Engineer: The target is a Pseudomonas addiction module toxin of the RelE/StbE family, possibly one domain of it. The site is mostly helical, with a tryptophan from a strand.

The target sequence is: MPLEWSDQALDDLADIIDYVEQHNSNASVALQHKVGAATQRLSSIPYSYRSGRVPGTREMVVNSNYLLVYRVNGRIRILTLVHTRQQYPRNS

The binder is a nanobody that starts as: QLQLVESGGGLVQAGGSMRLSCAASGTDELITYGWHRQAPGKQRELVAKILRRRTNYDDSVKGRFTISRDNTKNTVYLQMNSLKVEDTAVYYCAAWNILFPDLTYWGQGTQVTVSS

Here is the predicted structure of the unmutated complex.
Amino acid sequence: MPLEWSDQALDDLADIIDYVEQHNSNASVALQHKVGAATQRLSSIPYSYRSGRVPGTREMVVNSNYLLVYRVNGRIRILTLVHTRQQYPRNS
Amino acid sequence: QLQLVESGGGLVQAGGSMRLSCAASGTDELITYGWHRQAPGKQRELVAKILRRRTNYDDSVKGRFTISRDNTKNTVYLQMNSLKVEDTAVYYCAAWNILFPDLTYWGQGTQVTVSS
């Protein structure tokens, strides 16, 4: 199934990777690999992960600290990445 | 396969400025572009990198060098100001997909020589 990234998700990915690198470069590289592996699995089995906190979305654990939030509608669209302890959705 | 071609190097006096260019053969929003340099007898080191709106610089060049990208030309630039003799090196353009960080594509390198 085709997979695409929203602009928000791309910005979140870049921000998270930069933040982690500033604290631990090995952890940053490991997170990059885990996100890569996660998107490959998601393309193969898009409905195997749990329903998300926001209606119409799903969530996939990347590691103990980060989740991918995505939608499936003929394509996979990654909407954002969030920290597991981060409030999501943000206060609206 | 991603191809990278550098240009813009040469001889410049200390205190001067120079802009390096790196033309890339493909586009992808997950590609990080970087400039590395290698001085004689030293290891190749990252100088600057750019991914989307995020830029990072080695401390030795902060405030003097600026990395930027023109998406319409698929070209990455390194603007080098206030050049010092210690900036003399071969400068390499590099690219890697953030999801496949073990695979780096390299240009051929361009010599920058800063004379006093």

Analyst: Every structure and effect here is a computational prediction, with no binding measurements behind it. Residues are numbered sequentially along each chain, without an antibody scheme. Each step is made on, and compared with, the incumbent, the best design so far.

Engineer: Take R54Y with I98Y. In CDR2, Arg54 forms salt bridges with target Asp15 and Asp18. In CDR3, Ile98 rests against target Leu13, Ile17 and Gln32.

Analyst: The pair is predicted to diminish binding. Tyr54 hydrogen-bonds to target Asp15 but cannot form salt bridges, and Tyr98 loses target Leu13. Removing a positive charge beside two aspartates plausibly hurts, though either mutation could be responsible.

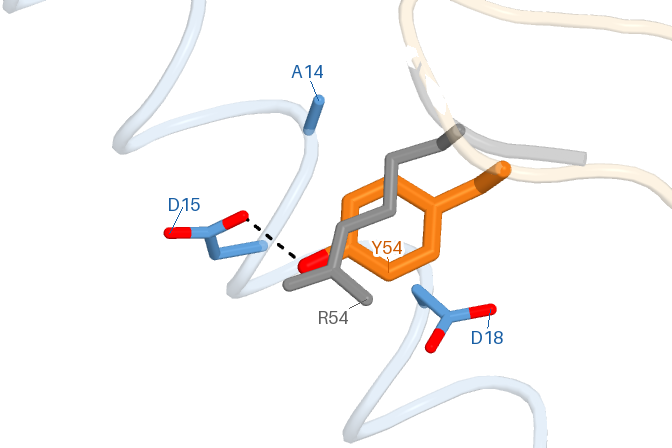
R54Y is shown with target Ala14, Asp15 and Asp18, with the old side chain gray, the new one orange and target residues blue. Each close-up shows one of several predicted models, with close polar atoms joined by dashes; the discussion ignores those that don't recur across predictions.

Engineer: What about L99H? This CDR3 leucine lies against target Val35 and Gly36.

Analyst: Predicted binding is weaker. His99 keeps only the glycine contact. Glycine leaves a shallow patch on a helix, and a nonpolar leucine probably covers it and the adjacent valine better than a polar ring does.

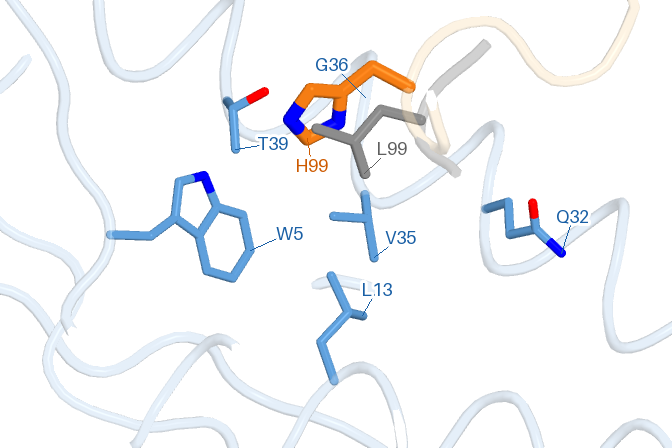
L99H is shown with target residues including Val35 and Gly36.

Engineer: And L51F with F100S? Leu51 in CDR2 contacts target Ala14, while Phe100 in CDR3 only grazes target Gln40.

Analyst: Together they are predicted to boost binding, and both enter the incumbent. Phe51 stays on target Ala14, Ser100 makes no lasting contact, and binder Leu99 gains target Leu13, although two other packing contacts lapse. The ring may cover the small alanine better, or shedding an underused phenylalanine may help CDR3 settle.

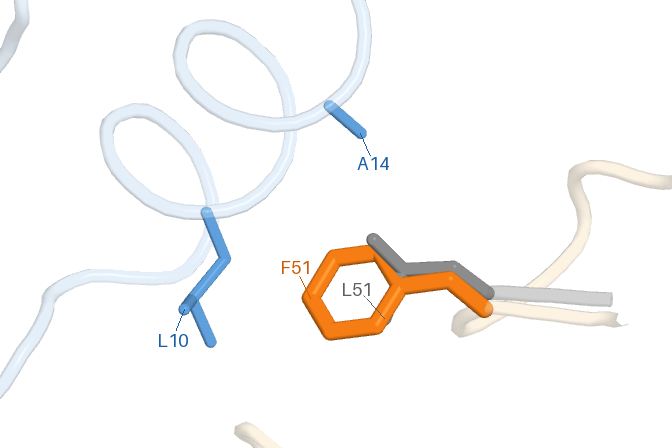
L51F is shown with target Leu10 and Ala14.

Engineer: Consider R52K with D102R. Arg52 in CDR2 bridges target Asp7 and Asp11 and leans on Leu10. Asp102 in CDR3 hydrogen-bonds to target His33.

Analyst: The calculation disfavors this step. Lys52 loses target Asp11, Arg102 hardly reaches the histidine, and binder Lys49 and Arg53 lose their salt bridges. Lysine's compact charged tip probably spans two carboxylates less easily than arginine's broad one, but the lost hydrogen bond may also matter.

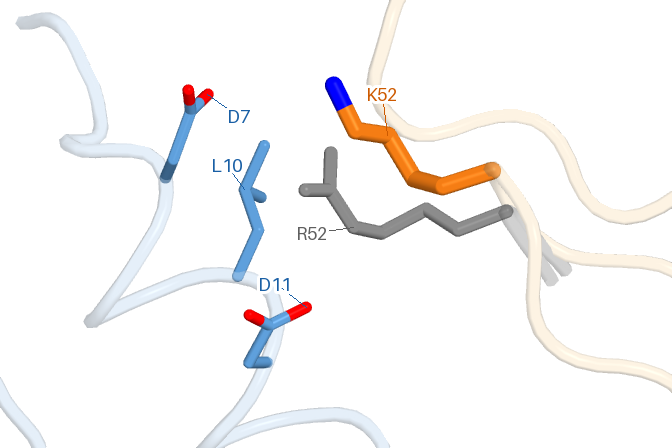
R52K is shown with target Asp7, Leu10 and Asp11.

Engineer: Suppose that same bridging arginine changes by R52Q, alongside L30F in CDR1, where Leu30 touches target Trp5.

Analyst: That is predicted to be deleterious. Phe30 contacts target Trp5 and Leu10, but Gln52 loses both salt bridges and only brushes that leucine. Glutamine seems to replace neither arginine's charge nor its packing.

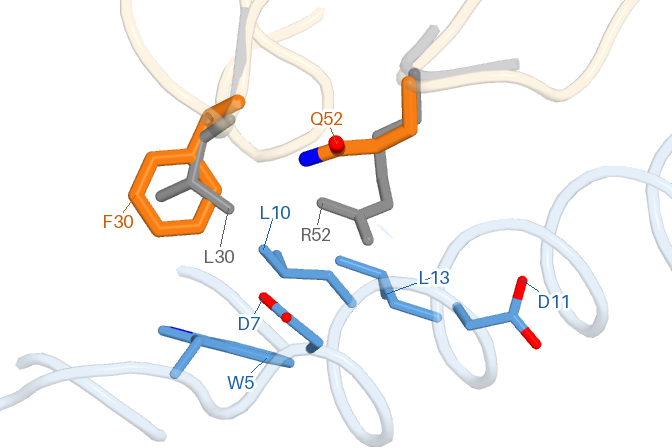
L30F and R52Q are shown with target Trp5, Asp7, Leu10, Asp11 and Leu13.

Engineer: How do E29L and D102Y fare? Glu29 in CDR1 sits against target Leu10, and Asp102 has its hydrogen bond to target His33.

Analyst: They are predicted to diminish binding. Leu29 has no stable contact, and Tyr102 trades the hydrogen bond for packing against target Val29 and His33. The added nonpolar surface apparently fails to repay those losses.

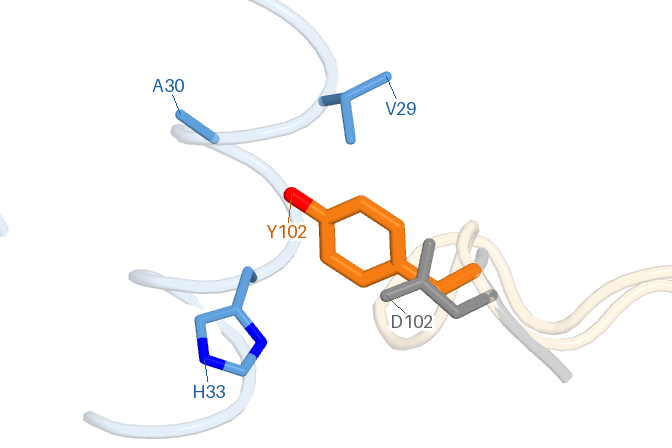
D102Y is shown with target Val29, Ala30 and His33.

Engineer: What does R53K do alone? Arg53 in CDR2 forms a salt bridge with target Asp11.

Analyst: It is predicted to be neutral, so the incumbent stands. Lys53 makes no persistent contact. The bridge looks dispensable, perhaps because binder Arg52 engages the same aspartate.

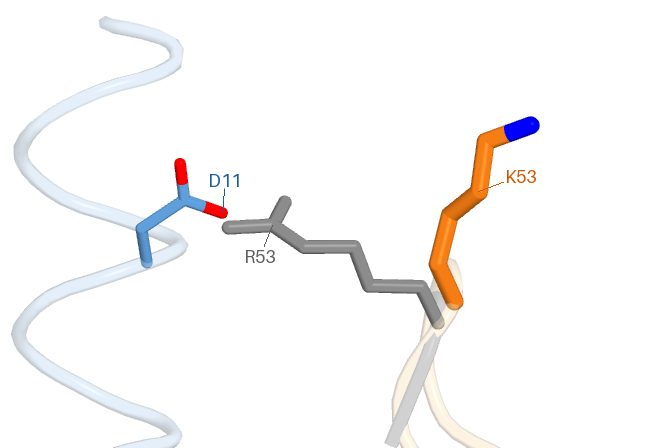
R53K is shown with target Asp11.

Engineer: Now take I98D with D102L. Ile98 contacts target Ile17, and Asp102 bonds to target His33.

Analyst: Predicted binding is much weaker. Asp98 merely skims target Gln32, Leu102 finds no steady partner, and binder Lys49 loses its bridge to target Glu21. Placing a charge by a nonpolar patch is probably costly, though that cannot be separated from losing the hydrogen bond.

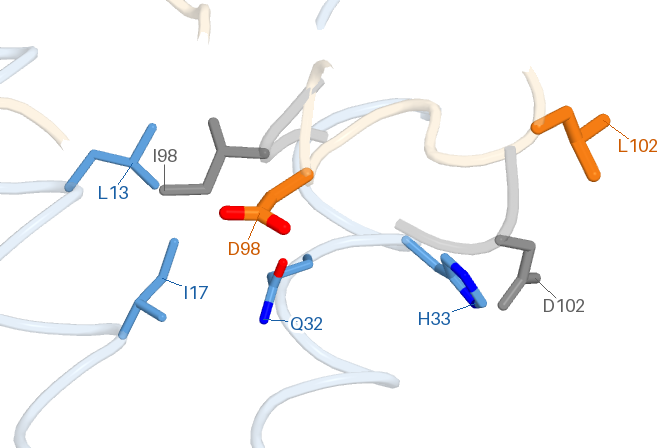
I98D and D102L are shown with target Leu13, Ile17, Gln32 and His33.

Engineer: What if R52K, at the arginine spanning two aspartates, comes with P101L? Pro101 in CDR3 nestles against target Gln32 and His33.

Analyst: The combination is strongly disfavored by the calculation. Lys52 retains only target Leu10, and Leu101 shifts to target Val29 and Gln32. Binder Lys49 and Arg54 each lose a salt bridge, and Asp102 its hydrogen bond. Proline's rigidity may help position the loop, but its role is not isolated.

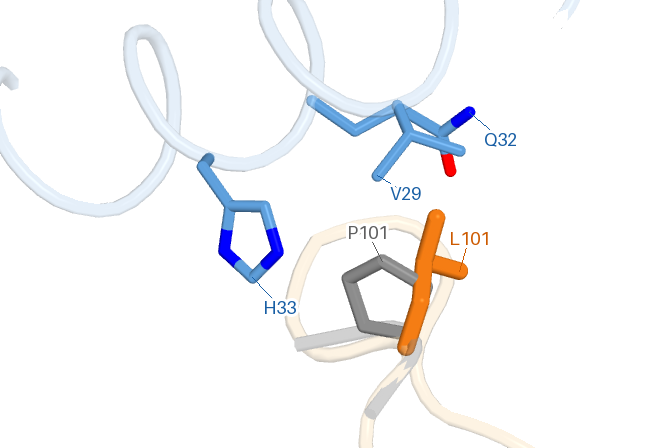
P101L is shown with target Val29, Gln32 and His33.

Engineer: Consider F51M, R52I and L99G. Phe51 touches target Ala14, Arg52 holds its two aspartates, and Leu99 now contacts target Trp5, Leu13, Val35 and Gly36.

Analyst: This set is predicted to be deleterious. Met51 adds target Ile17, and Ile52 lies on target Leu10 and Ala14 without salt bridges. Gly99 makes only glancing contacts. Losing the leucine side chain and the charge likely outweighs the new packing.

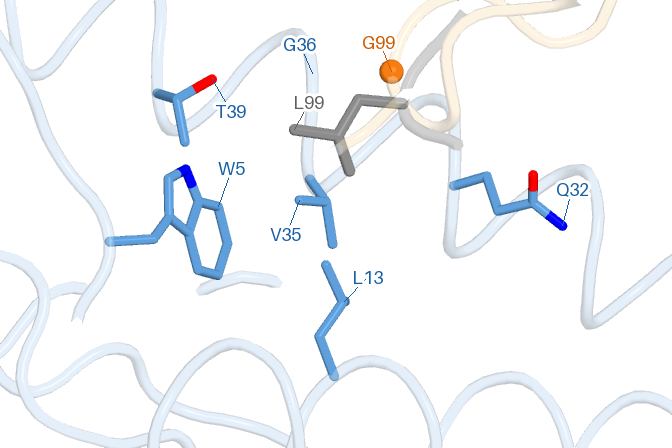
L99G is shown with target residues including Trp5, Leu13, Val35 and Gly36.

Engineer: And I98W by itself, replacing the isoleucine against target Ile17?

Analyst: It is predicted to diminish binding sharply. Trp98 touches more of the target, namely Leu13, Ala14 and Ile17, while binder Leu99 loses its hold on Leu13. The bulky ring may distort the loop's fit, so extra contacts need not mean a better interface.

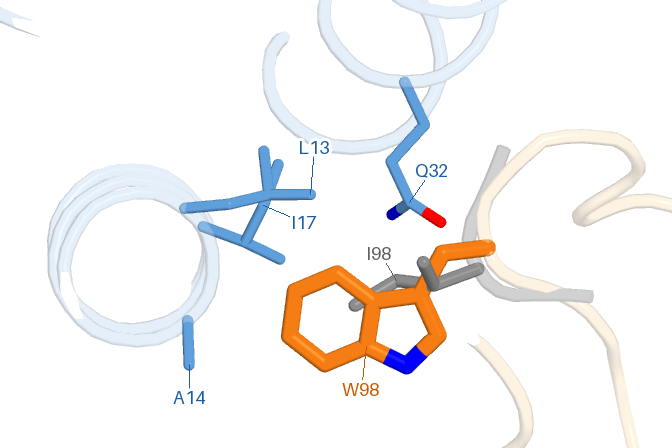
I98W is shown with target Leu13, Ala14, Ile17 and Gln32.

Engineer: What about R52K with I98V, changing the residues on target Asp7 and Asp11 and on target Ile17?

Analyst: Predicted binding is weaker. Lys52 keeps the bridge to target Asp7 but not Asp11, and the shorter Val98 only brushes target Leu13, Ile17 and Gln32. Either the missing bridge or the looser packing could account for it.

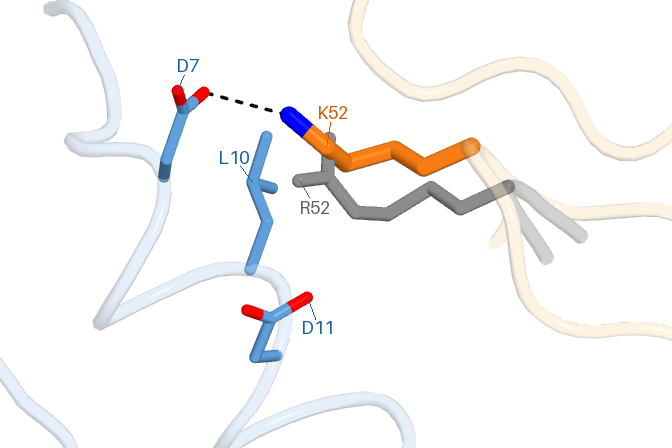
R52K is shown beside target Asp7, Leu10 and Asp11.

Engineer: Suppose E29Y, R52L and L99T come together. Glu29 rests on target Leu10, Arg52 bridges target Asp7 and Asp11, and Leu99 touches target Trp5, Leu13, Val35 and Gly36.

Analyst: The three are predicted to be strongly deleterious. Tyr29 lies against target Trp5 and Leu10 and hydrogen-bonds to the tryptophan's backbone. However, Leu52 keeps only target Leu10, and Thr99 only target Val35 and Gly36. The lost salt bridges and reduced nonpolar coverage probably outweigh the tyrosine's new contacts, though no mutation can be singled out.

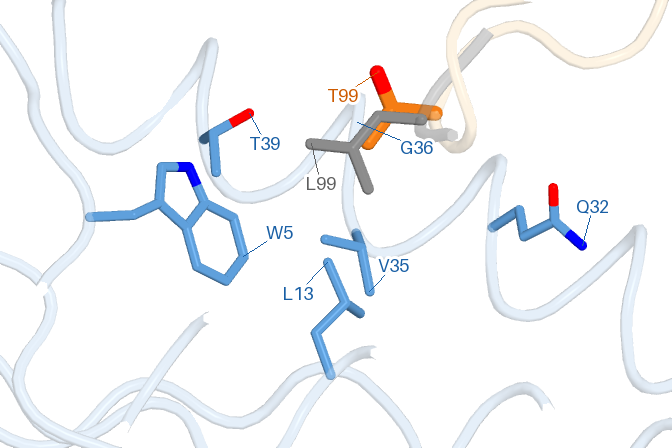
L99T is shown with target residues including Trp5, Leu13, Val35 and Gly36.

Engineer: How about K49R? Lys49 in CDR2 pairs with target Glu21.

Analyst: Predicted binding is essentially unchanged, and lysine stays. Arg49 pairs with target Asp18 instead, so one salt bridge appears to substitute for another along this acidic helix.

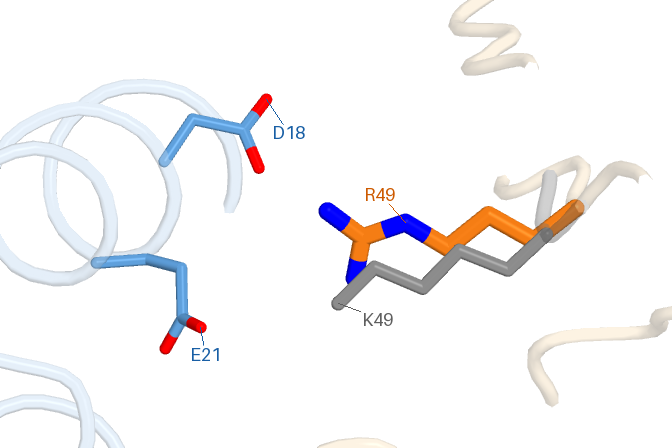
K49R is shown with target Asp18 and Glu21.

Engineer: Take R53F, at the arginine that bridges only target Asp11.

Analyst: It is predicted to be neutral and is not kept. Phe53 has no lasting contact with the target. Together with the lysine result, this suggests that neither the bridge nor the charge here contributes much.

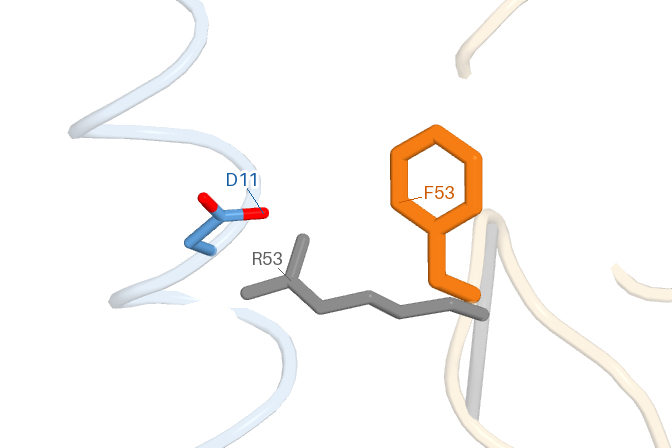
R53F is shown with target Asp11.

Engineer: What happens with L30F and R52F? Leu30 touches target Trp5, and Arg52 engages target Asp7, Leu10 and Asp11.

Analyst: The calculation has no clear preference, so the incumbent remains. Phe30 adds target Leu10, and Phe52 lies across all the arginine's former partners without salt bridges. This design differs from the disfavored L30F and R52Q pair only at position 52, suggesting that broad packing there can stand in for charge, at least alongside Phe30.

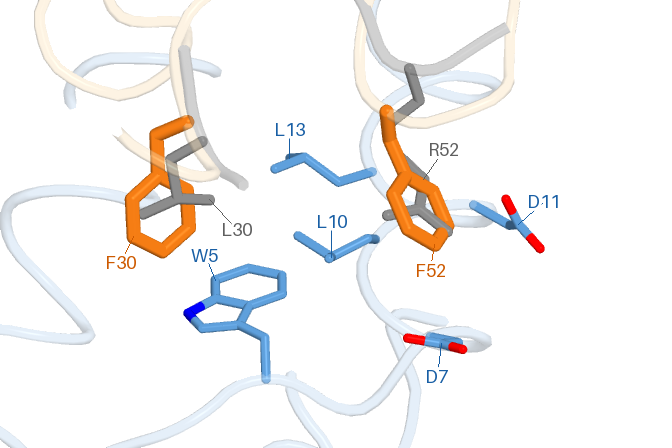
R52F and L30F are shown with target Trp5, Asp7, Leu10, Asp11 and Leu13.

Engineer: And T104A? Thr104 in CDR3 makes no regular contact with the target.

Analyst: It is predicted to be beneficial and joins the incumbent. Ala104 is also off the interface, while binder Ile98 regains target Gln32. An indirect effect on loop shape is possible, but the contacts do not clearly explain the gain.

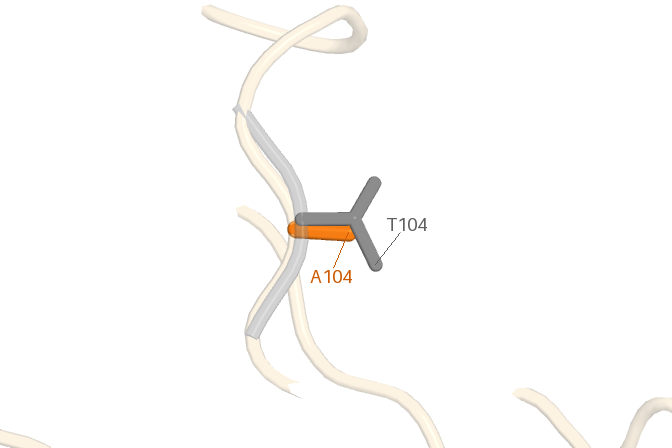
T104A is shown, with no target residue near enough to draw.

Engineer: Consider I31L, I98V and L103K. Ile98 now touches target Ile17 and Gln32. Neither Ile31 in CDR1 nor Leu103 in CDR3 has a steady target contact.

Analyst: Predicted binding is stronger, and all three are carried forward. Leu31 and Lys103 remain without steady partners, Val98 lightly touches target Leu13, Ile17 and Gln32, and binder Arg53 adds packing against target Asp11. These contacts leave the gain unexplained. Since I98V also appears in a disfavored pair, valine may simply be tolerated.

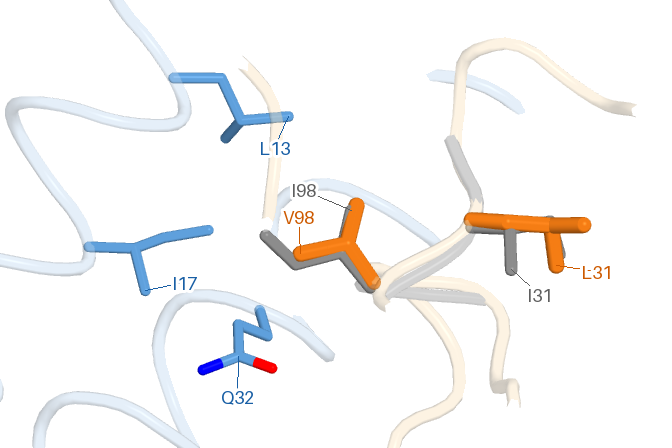
I98V and I31L are shown with target Leu13, Ile17 and Gln32.

Engineer: Which design is best overall?

Analyst: The one carrying I31L, L51F, I98V, F100S, L103K and T104A. Its predicted binding is much stronger than the starting design's, and its interface is modelled with confidence.

Its sequence is: QLQLVESGGGLVQAGGSMRLSCAASGTDELLTYGWHRQAPGKQRELVAKIFRRRTNYDDSVKGRFTISRDNTKNTVYLQMNSLKVEDTAVYYCAAWNVLSPDKAYWGQGTQVTVSS

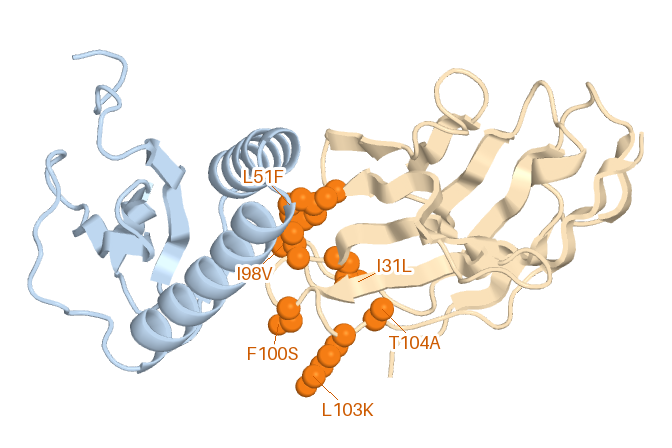
The whole final complex is shown with the target pale blue, the binder pale orange and side chains that differ from the start as orange spheres.

Engineer: So what does this target want from a binder?

Analyst: The predictions favor a positively charged CDR2 along the acidic helix. Binder Arg52 pairs with target Asp7 and Asp11, Arg54 with target Asp15 and Asp18, and either lysine or arginine at 49 with a nearby carboxylate. Position 53 is permissive. Position 52 seems to need a broad side chain: phenylalanine is tolerated alongside Phe30, whereas lysine, glutamine, isoleucine and leucine appear only in disfavored combinations.

They also favor nonpolar packing of the right size, with binder Phe51 over target Ala14, Leu99 on target Val35 and Gly36, and isoleucine or valine at 98. Binder Pro101 and Asp102 are worth keeping against target His33, and Glu29 against target Leu10, though none is changed alone. The clearest things to avoid are tryptophan at 98 and histidine at 99. Combined mutations also caution against aspartate at 98 and small residues at 99. Positions off the interface deserve attention too, as the predicted benefit of Ala104 shows.